The target was a DUF4148 domain-containing protein from Burkholderiales.

Target sequence: MSIRMTITRGVAAAFVGLGALAAVPAAQAETRWEAAHPRRDQVLDRTGHLHQRIARERREGEISPARAHALQLRVRRVRAREQALARRNGGYITPAQQAALNRQENRLSQRVGP

Starting nanobody, numbered sequentially along its chain: DVQLVESGGGLVQPGGSLRLSCAASGFDFDYYNMGWFRQAPGKEREFIGTIKLDGDYTGYAVSEKGRFTISRDNSKNTLYLQMNSLRPEDTAVYYCARYSYIGGRLVIDYWGQGTLVTVSS

Structure prediction before any mutation:
Amino acid sequence: MSIRMTITRGVAAAFVGLGALAAVPAAQAETRWEAAHPRRDQVLDRTGHLHQRIARERREGEISPARAHALQLRVRRVRAREQALARRNGGYITPAQQAALNRQENRLSQRVGP
Amino acid sequence: DVQLVESGGGLVQPGGSLRLSCAASGFDFDYYNMGWFRQAPGKEREFIGTIKLDGDYTGYAVSEKGRFTISRDNSKNTLYLQMNSLRPEDTAVYYCARYSYIGGRLVIDYWGQGTLVTVSS
Repeated sequence: MSIRMTITRGVAAAFVGLGALAAVPAAQAETRWEAAHPRRDQVLDRTGHLHQRIARERREGEISPARAHALQLRVRRVRAREQALARRNGGYITPAQQAALNRQENRLSQRVGP
Repeated sequence: DVQLVESGGGLVQPGGSLRLSCAASGFDFDYYNMGWFRQAPGKEREFIGTIKLDGDYTGYAVSEKGRFTISRDNSKNTLYLQMNSLRPEDTAVYYCARYSYIGGRLVIDYWGQGTLVTVSS
């Protein structure tokens, strides 16, 4: 999974704000929370990816509104499960919990398609 | 339809503060990273900062550190920019933007219409 920021200043690259200012897209500047919660960050970012893929497929007519809605409910359940696990673990998830959540996301990704 | 509508711009004295809002509609706001940009007269659009979909992660352009704070309220589908210690060089049209994952890359796919901030005595 990769992140690219678009910057409107005149410094070239996949970053916004590249002119006389150094490129400082959020994707390159890891927050303190992300550094402290890499497993949670990875799982939650993936829910964003899945949600947006489903929304695009619905917009493009690749899946029906009803199927898109059903798939989005599954995405929300993954996020809710992650949050519930983190609450039980003092704000963190374990490697095993991350793996289980990723298996759910993998299955959902297969249902959404490419 | 996706809409981003900025508000809160206006005329402010140097040293003053403004809070900009960006009302989002037509999409599930809490699944998208958001950003703030500005464009001063005669200049290219400039990155200010970004905030991740859960609201706990922000990143700022180094030139803006300490004066600007990005926040979001996912229950109100609203993105905020708090600007303090404003200077005449902060005069610009301020835009909010939505990021989307396309091909595993995070790109901006929608812009707001902009709100004008003028910092002048």

All structures and binding effects described here were computed, not measured.

## Mutant 1: Y57S

The predicted binding verdict on Y57S was steady, so the starting nanobody remained the reference, the best design so far. In CDR2, Y57 had rested against target W33 and E34. Serine only grazed these and T31 in a shifted pose, suggesting the ring was dispensable.

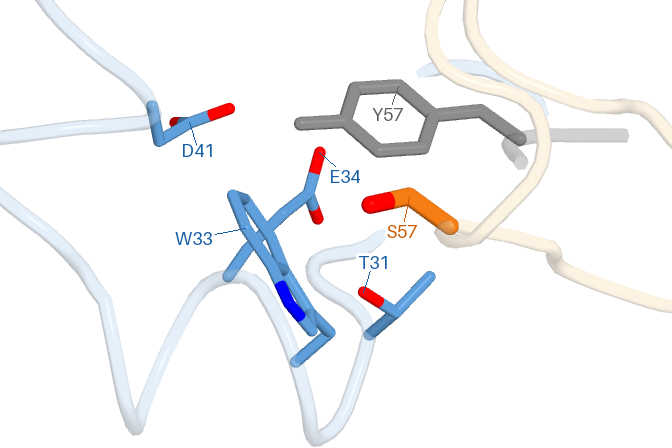
Y57S near target T31, W33, E34 and D41, with the old side chain gray, the new one orange and target residues blue. These views use one predicted model apiece and draw its polar contacts as dashes; the text goes by what most predictions agree on, which may be fewer bonds.

## Mutant 2: Y32A

Following Y32A, the complex showed impaired predicted binding. This CDR1 tyrosine had leaned on H51 and Q52 in a target helix. Alanine yielded no reliable pose, probably because a methyl group could not cover that surface.

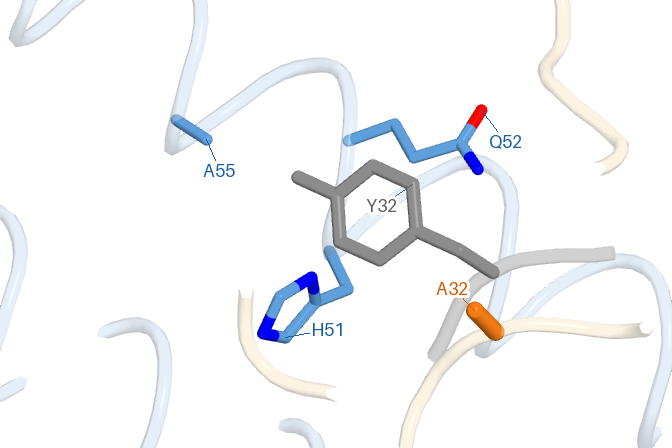
Y32A beside target H51, Q52 and A55.

## Mutant 3: S100H

With S100H, the complex was expected to form less readily. S100 in CDR3 had only brushed target Q52. The mutant could not be placed confidently, perhaps for lack of room for a ring.

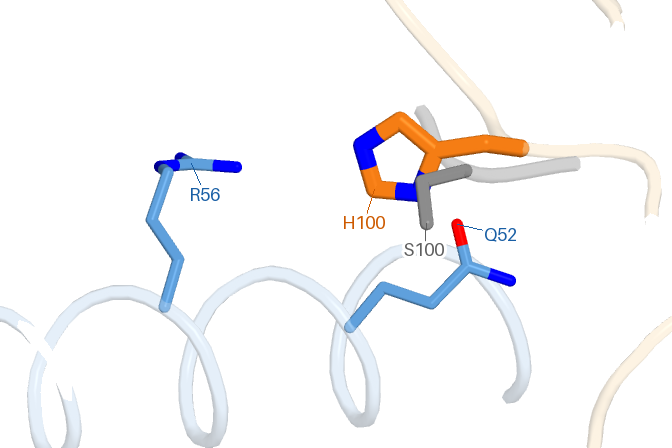
S100H near target Q52 and R56.

## Mutant 4: Y32M

The Y32M substitution seemed to hurt modelled binding. Like alanine, methionine left the pose uncertain, suggesting that target H51 and Q52 preferred tyrosine's flat ring to a flexible hydrophobic chain.

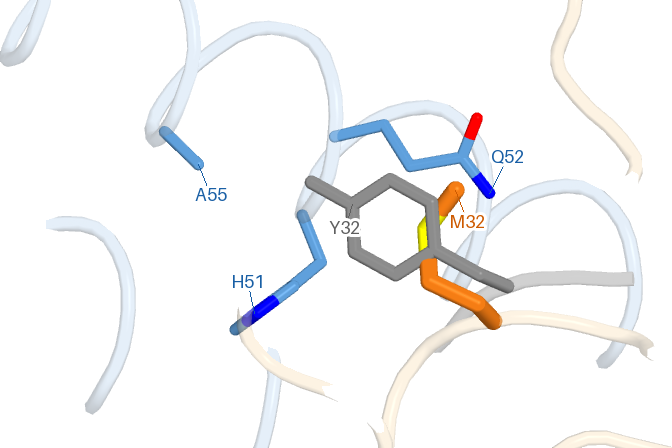
Y32M beside target H51, Q52 and A55.

## Mutant 5: Y101R

Judged against the reference, Y101R diminished predicted binding. Y101 in CDR3 had lain against target H49, with backbone hydrogen bonds to Q52 and R56. Arginine gave no dependable pose; its positive charge may have been unwelcome near target R56.

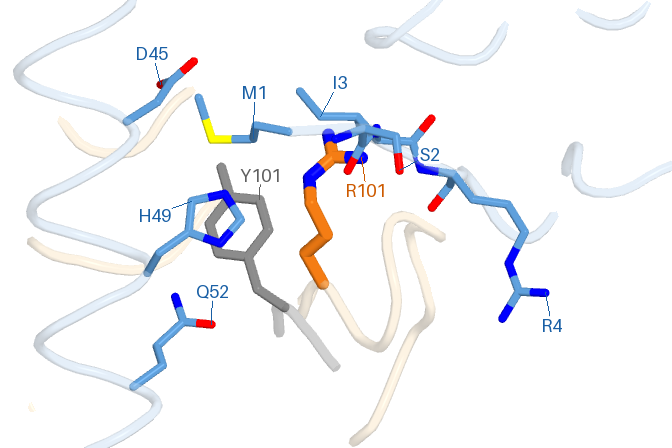
Y101R laid onto the reference pose, near target I3, R4, D45, H49 and Q52.

## Mutant 6: G104Q

For G104Q, the computed verdict was essentially unchanged binding. Neither residue at this CDR3 position made lasting contact with the target. The pose moved and binder G103 gained a backbone hydrogen bond to target H49, without evident benefit.

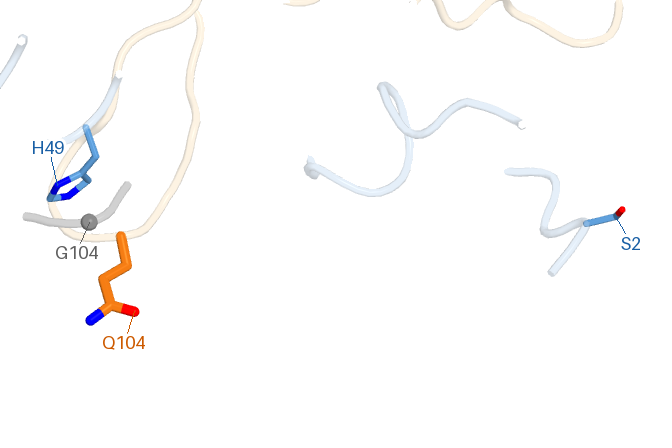
G104Q with target S2 and H49.

## Mutant 7: Y101S

After Y101S, the complex showed about the same predicted binding. Serine kept the contact with target H49 and the backbone bond to Q52, and added a hydrogen bond to H49. That may have offset two losses in the shifted pose: the backbone bond to target R56 and the salt bridge from binder D30 to target R76.

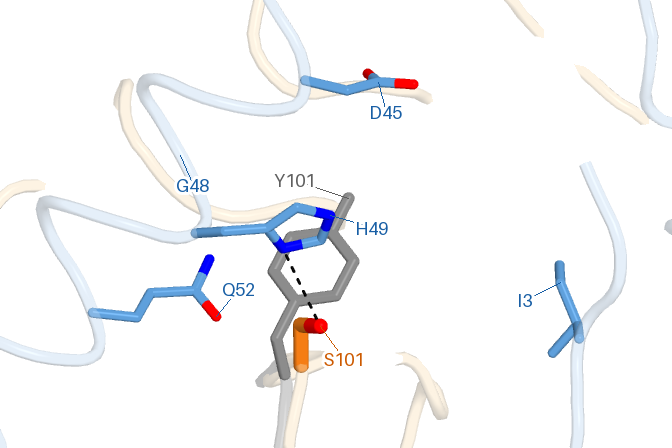
Y101S near target D45, G48, H49 and Q52.

## Mutant 8: R105W

With R105W, the complex was predicted to form about as readily. R105 in CDR3 had no stable partner, whereas tryptophan met target R4 in an altered pose. The added contact brought no clear gain, and the starting design remained the reference.

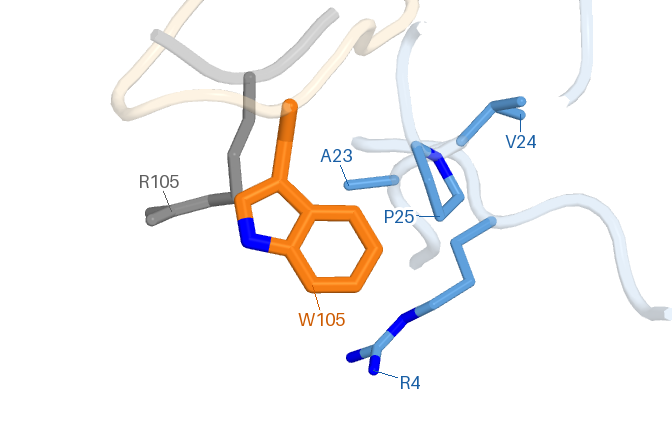
R105W near target R4, A23, V24 and P25, with the old binder laid onto the new pose.

## Mutant 9: Y31L

Y31L appeared to hurt predicted binding. In CDR1, Y31 had nestled among the target's helical residues T47, H51, V75, R76 and R79, with a backbone hydrogen bond to Q52. Leucine produced no trustworthy pose, suggesting that hydrophobicity alone could not replace the ring.

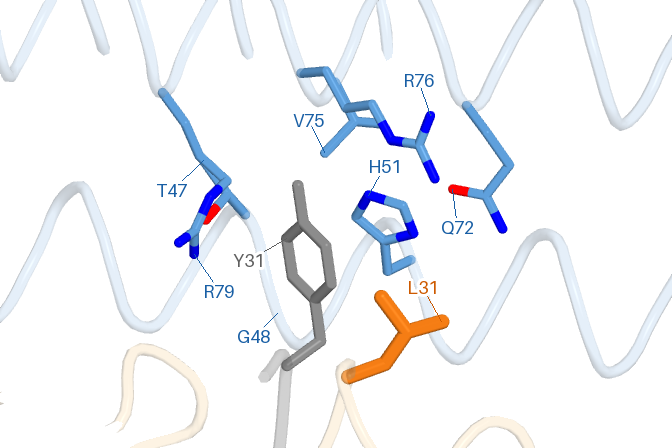
Y31L among target T47, H51, V75, R76 and R79.

## Mutant 10: D56N

Compared with the reference, D56N improved predicted binding and was carried forward. D56 in CDR2 had skimmed target W33, while asparagine had no persistent contact after the pose moved, so contacts did not explain the gain. Removing a negative charge from a loop facing target E34, D41 and D45 may have helped.

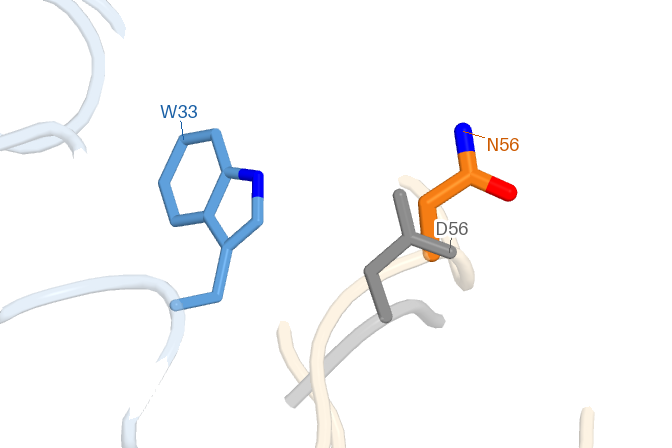
D56N with target W33.

## Mutant 11: Y101P

The predicted verdict on Y101P was much weaker binding. In the new reference, Y101 touched target H49 and made a backbone hydrogen bond to Q52. Proline, which restricts the backbone and lacks an amide hydrogen, left no credible pose. Since serine had been tolerated, loop distortion seemed a likelier cause than loss of the aromatic ring.

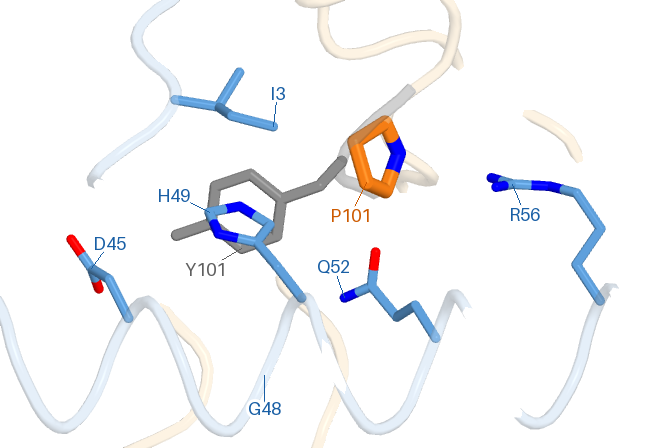
Y101P near target G48, H49, Q52 and R56.

## Mutant 12: Y57S with N56 present

Following Y57S, the complex showed improved predicted binding, and the substitution was kept. Tyrosine had contacted target W33; in the adjusted pose, serine lay against target E34 while binder N56 took over W33. The same substitution had been neutral beside D56, so its value apparently depended on its neighbour.

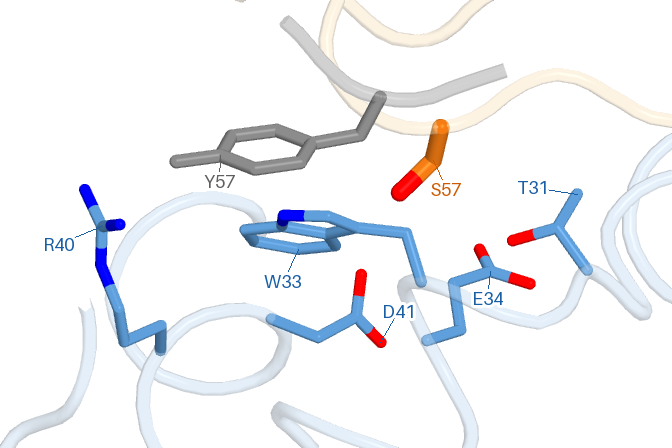
Y57S near target T31, W33, E34, R40 and D41.

## Mutant 13: Y31R

With Y31R, the complex was expected to form far less readily. Tyrosine had fitted against target T47, H51, V75 and R79, but the mutant's placement was uncertain. A positive charge probably suited neither hydrophobic V75 nor the target's nearby arginines.

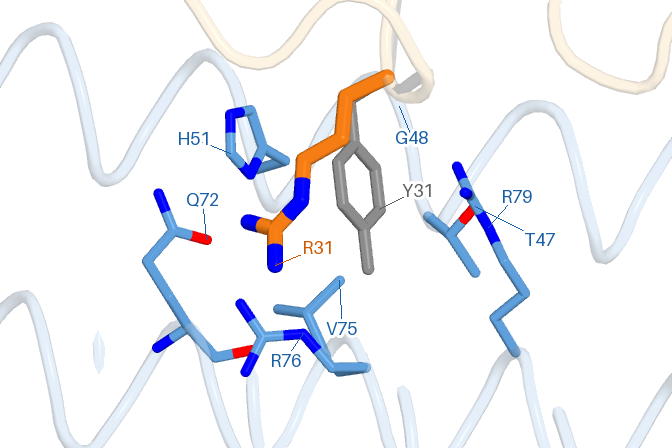
Y31R laid onto the reference pose, among target T47, H51, V75, R76 and R79.

## Mutant 14: Y31F

Y31F seemed to help modelled binding and joined the reference. As the pose shifted, phenylalanine retained tyrosine's contacts, including the backbone bond to target Q52, and also reached target R76. The site apparently favored the ring without its polar hydroxyl.

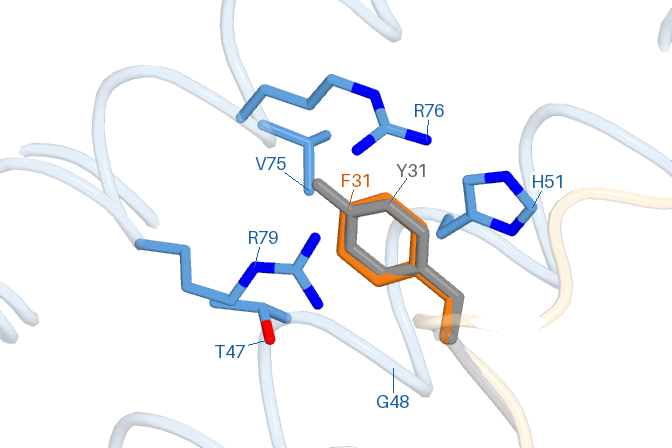
Y31F among target T47, H51, V75, R76 and R79.

## Mutant 15: S57K

Relative to the reference, S57K reduced predicted binding. S57 had by now settled against target T31 and E34, hydrogen bonding to T31. Lysine lay along target W33 and E34 in a changed pose, with no salt bridge. Losing the small side chain's fit against T31 may have been the cost.

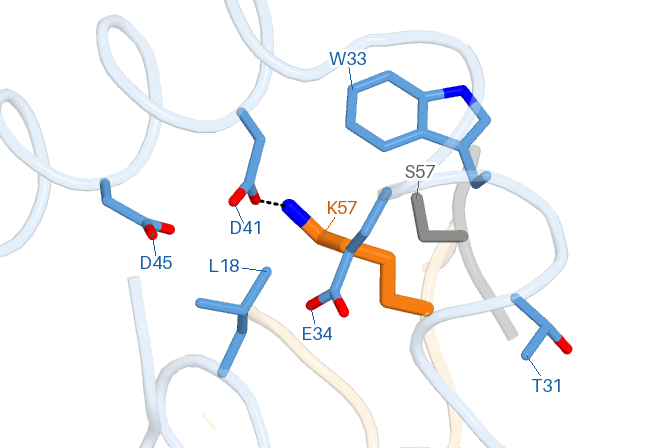
S57K near target T31, W33, E34, D41 and D45.

## Mutant 16: S57T

For S57T, the computed verdict was poorer binding. Threonine kept the contact with target E34 but lost T31 as the pose moved. It still offered a hydroxyl, so its extra methyl group may have disturbed the arrangement serine allowed.

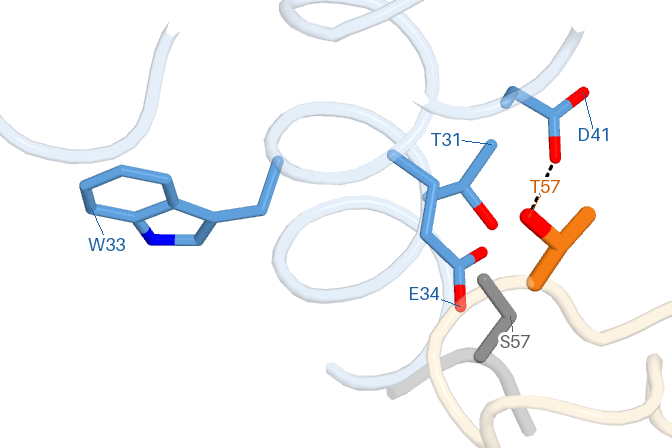
S57T near target T31, W33, E34 and D41.

## Mutant 17: F31W

Following F31W, the complex showed greatly impaired predicted binding. Tryptophan touched the same target residues as phenylalanine, but the pose shifted and binder D30 lost its salt bridge to target R76. The larger ring may have crowded the site, although the contacts alone did not explain so large a drop.

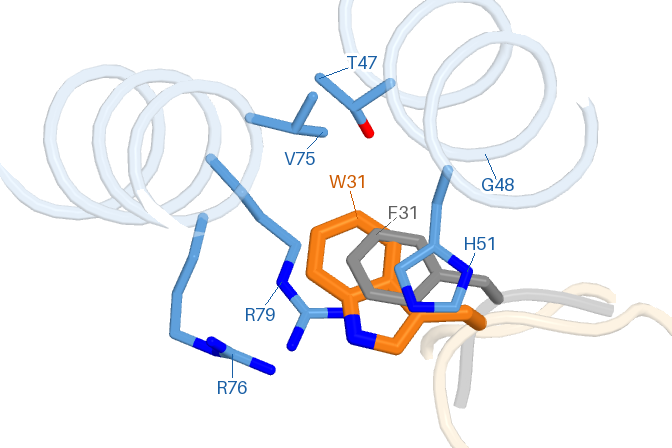
F31W among target T47, H51, V75, R76 and R79.

## Mutant 18: Y99I

With Y99I, the complex was predicted to form more readily, and this mutant became the reference. Both side chains at this CDR3 position contacted V24 in a target loop. In the new pose, binder I102 reached target R56 and binder I108 met target A22, while binder K52 lost its packing against target E34. The smaller, nonpolar isoleucine may have let CDR3 settle closer.

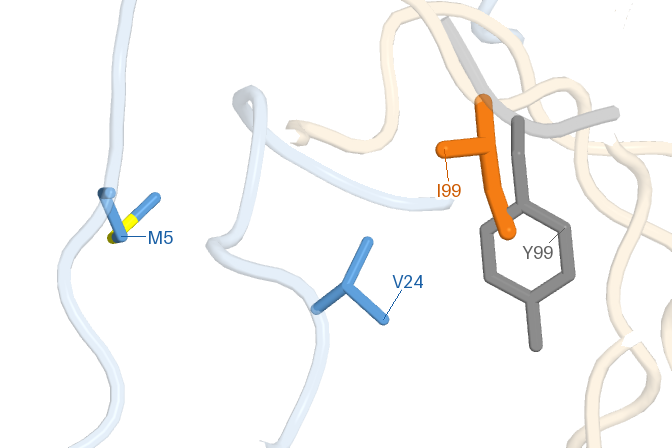
Y99I with target M5 and V24.

## Mutant 19: R105K

Judged against the reference, R105K made no appreciable difference to predicted binding and was not kept. Neither side chain engaged the target consistently, in keeping with this position's tolerance of tryptophan.

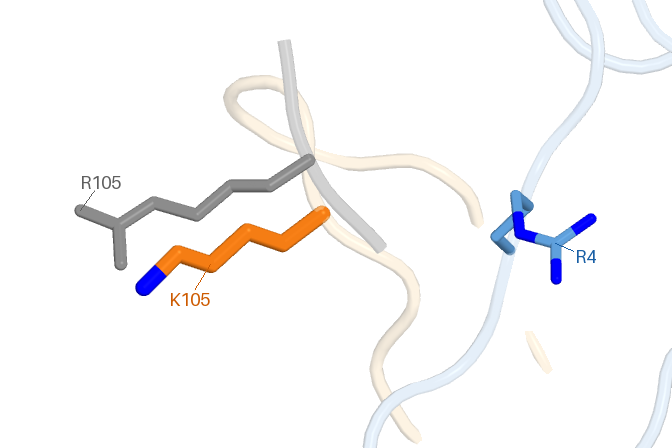
R105K with target R4.

## The best design

The best design carried Y31F/D56N/Y57S/Y99I. It ranked far above the start in predicted binding, and its interface was modelled with confidence.

Final sequence: DVQLVESGGGLVQPGGSLRLSCAASGFDFDFYNMGWFRQAPGKEREFIGTIKLDGNSTGYAVSEKGRFTISRDNSKNTLYLQMNSLRPEDTAVYYCARISYIGGRLVIDYWGQGTLVTVSS

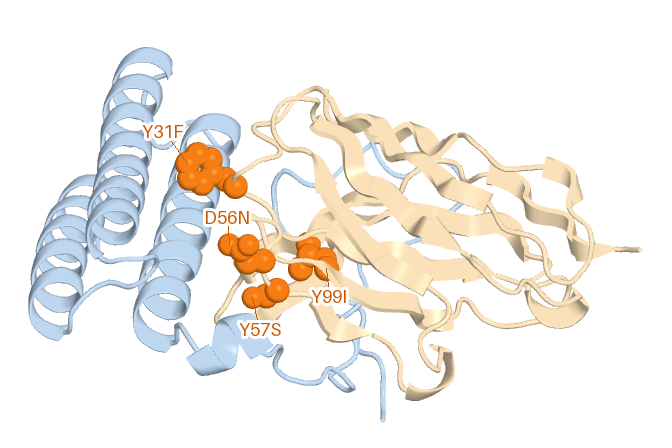
The whole final complex, with the target pale blue, the binder pale orange and side chains that differ from the start as orange spheres.

## What the predictions favored

In CDR1, the predictions favored phenylalanine at position 31, against target T47, H51, V75, R76 and R79, and tyrosine at 32, against target H51 and Q52. Complementary charges accompanied these rings, though they were never varied: binder D28 paired with target R76, binder D30 with target R76 and R79, and binder K52 in CDR2 with target E34, D41 and D45.

Elsewhere in CDR2, neutral N56 and small, polar S57 did best together, beside target W33 and E34. In CDR3, isoleucine was preferred to tyrosine at 99, while binder L106 and I108 formed backbone-to-backbone hydrogen bonds with target V24 and A22, respectively. Binder position 101 accepted tyrosine or serine against target H49, and substitutions at 104 and 105 made little difference.

The predictions argued against leucine and especially arginine or tryptophan at binder position 31, alanine or methionine at 32, lysine or threonine at 57, histidine at 100, and arginine or, worse, proline at 101.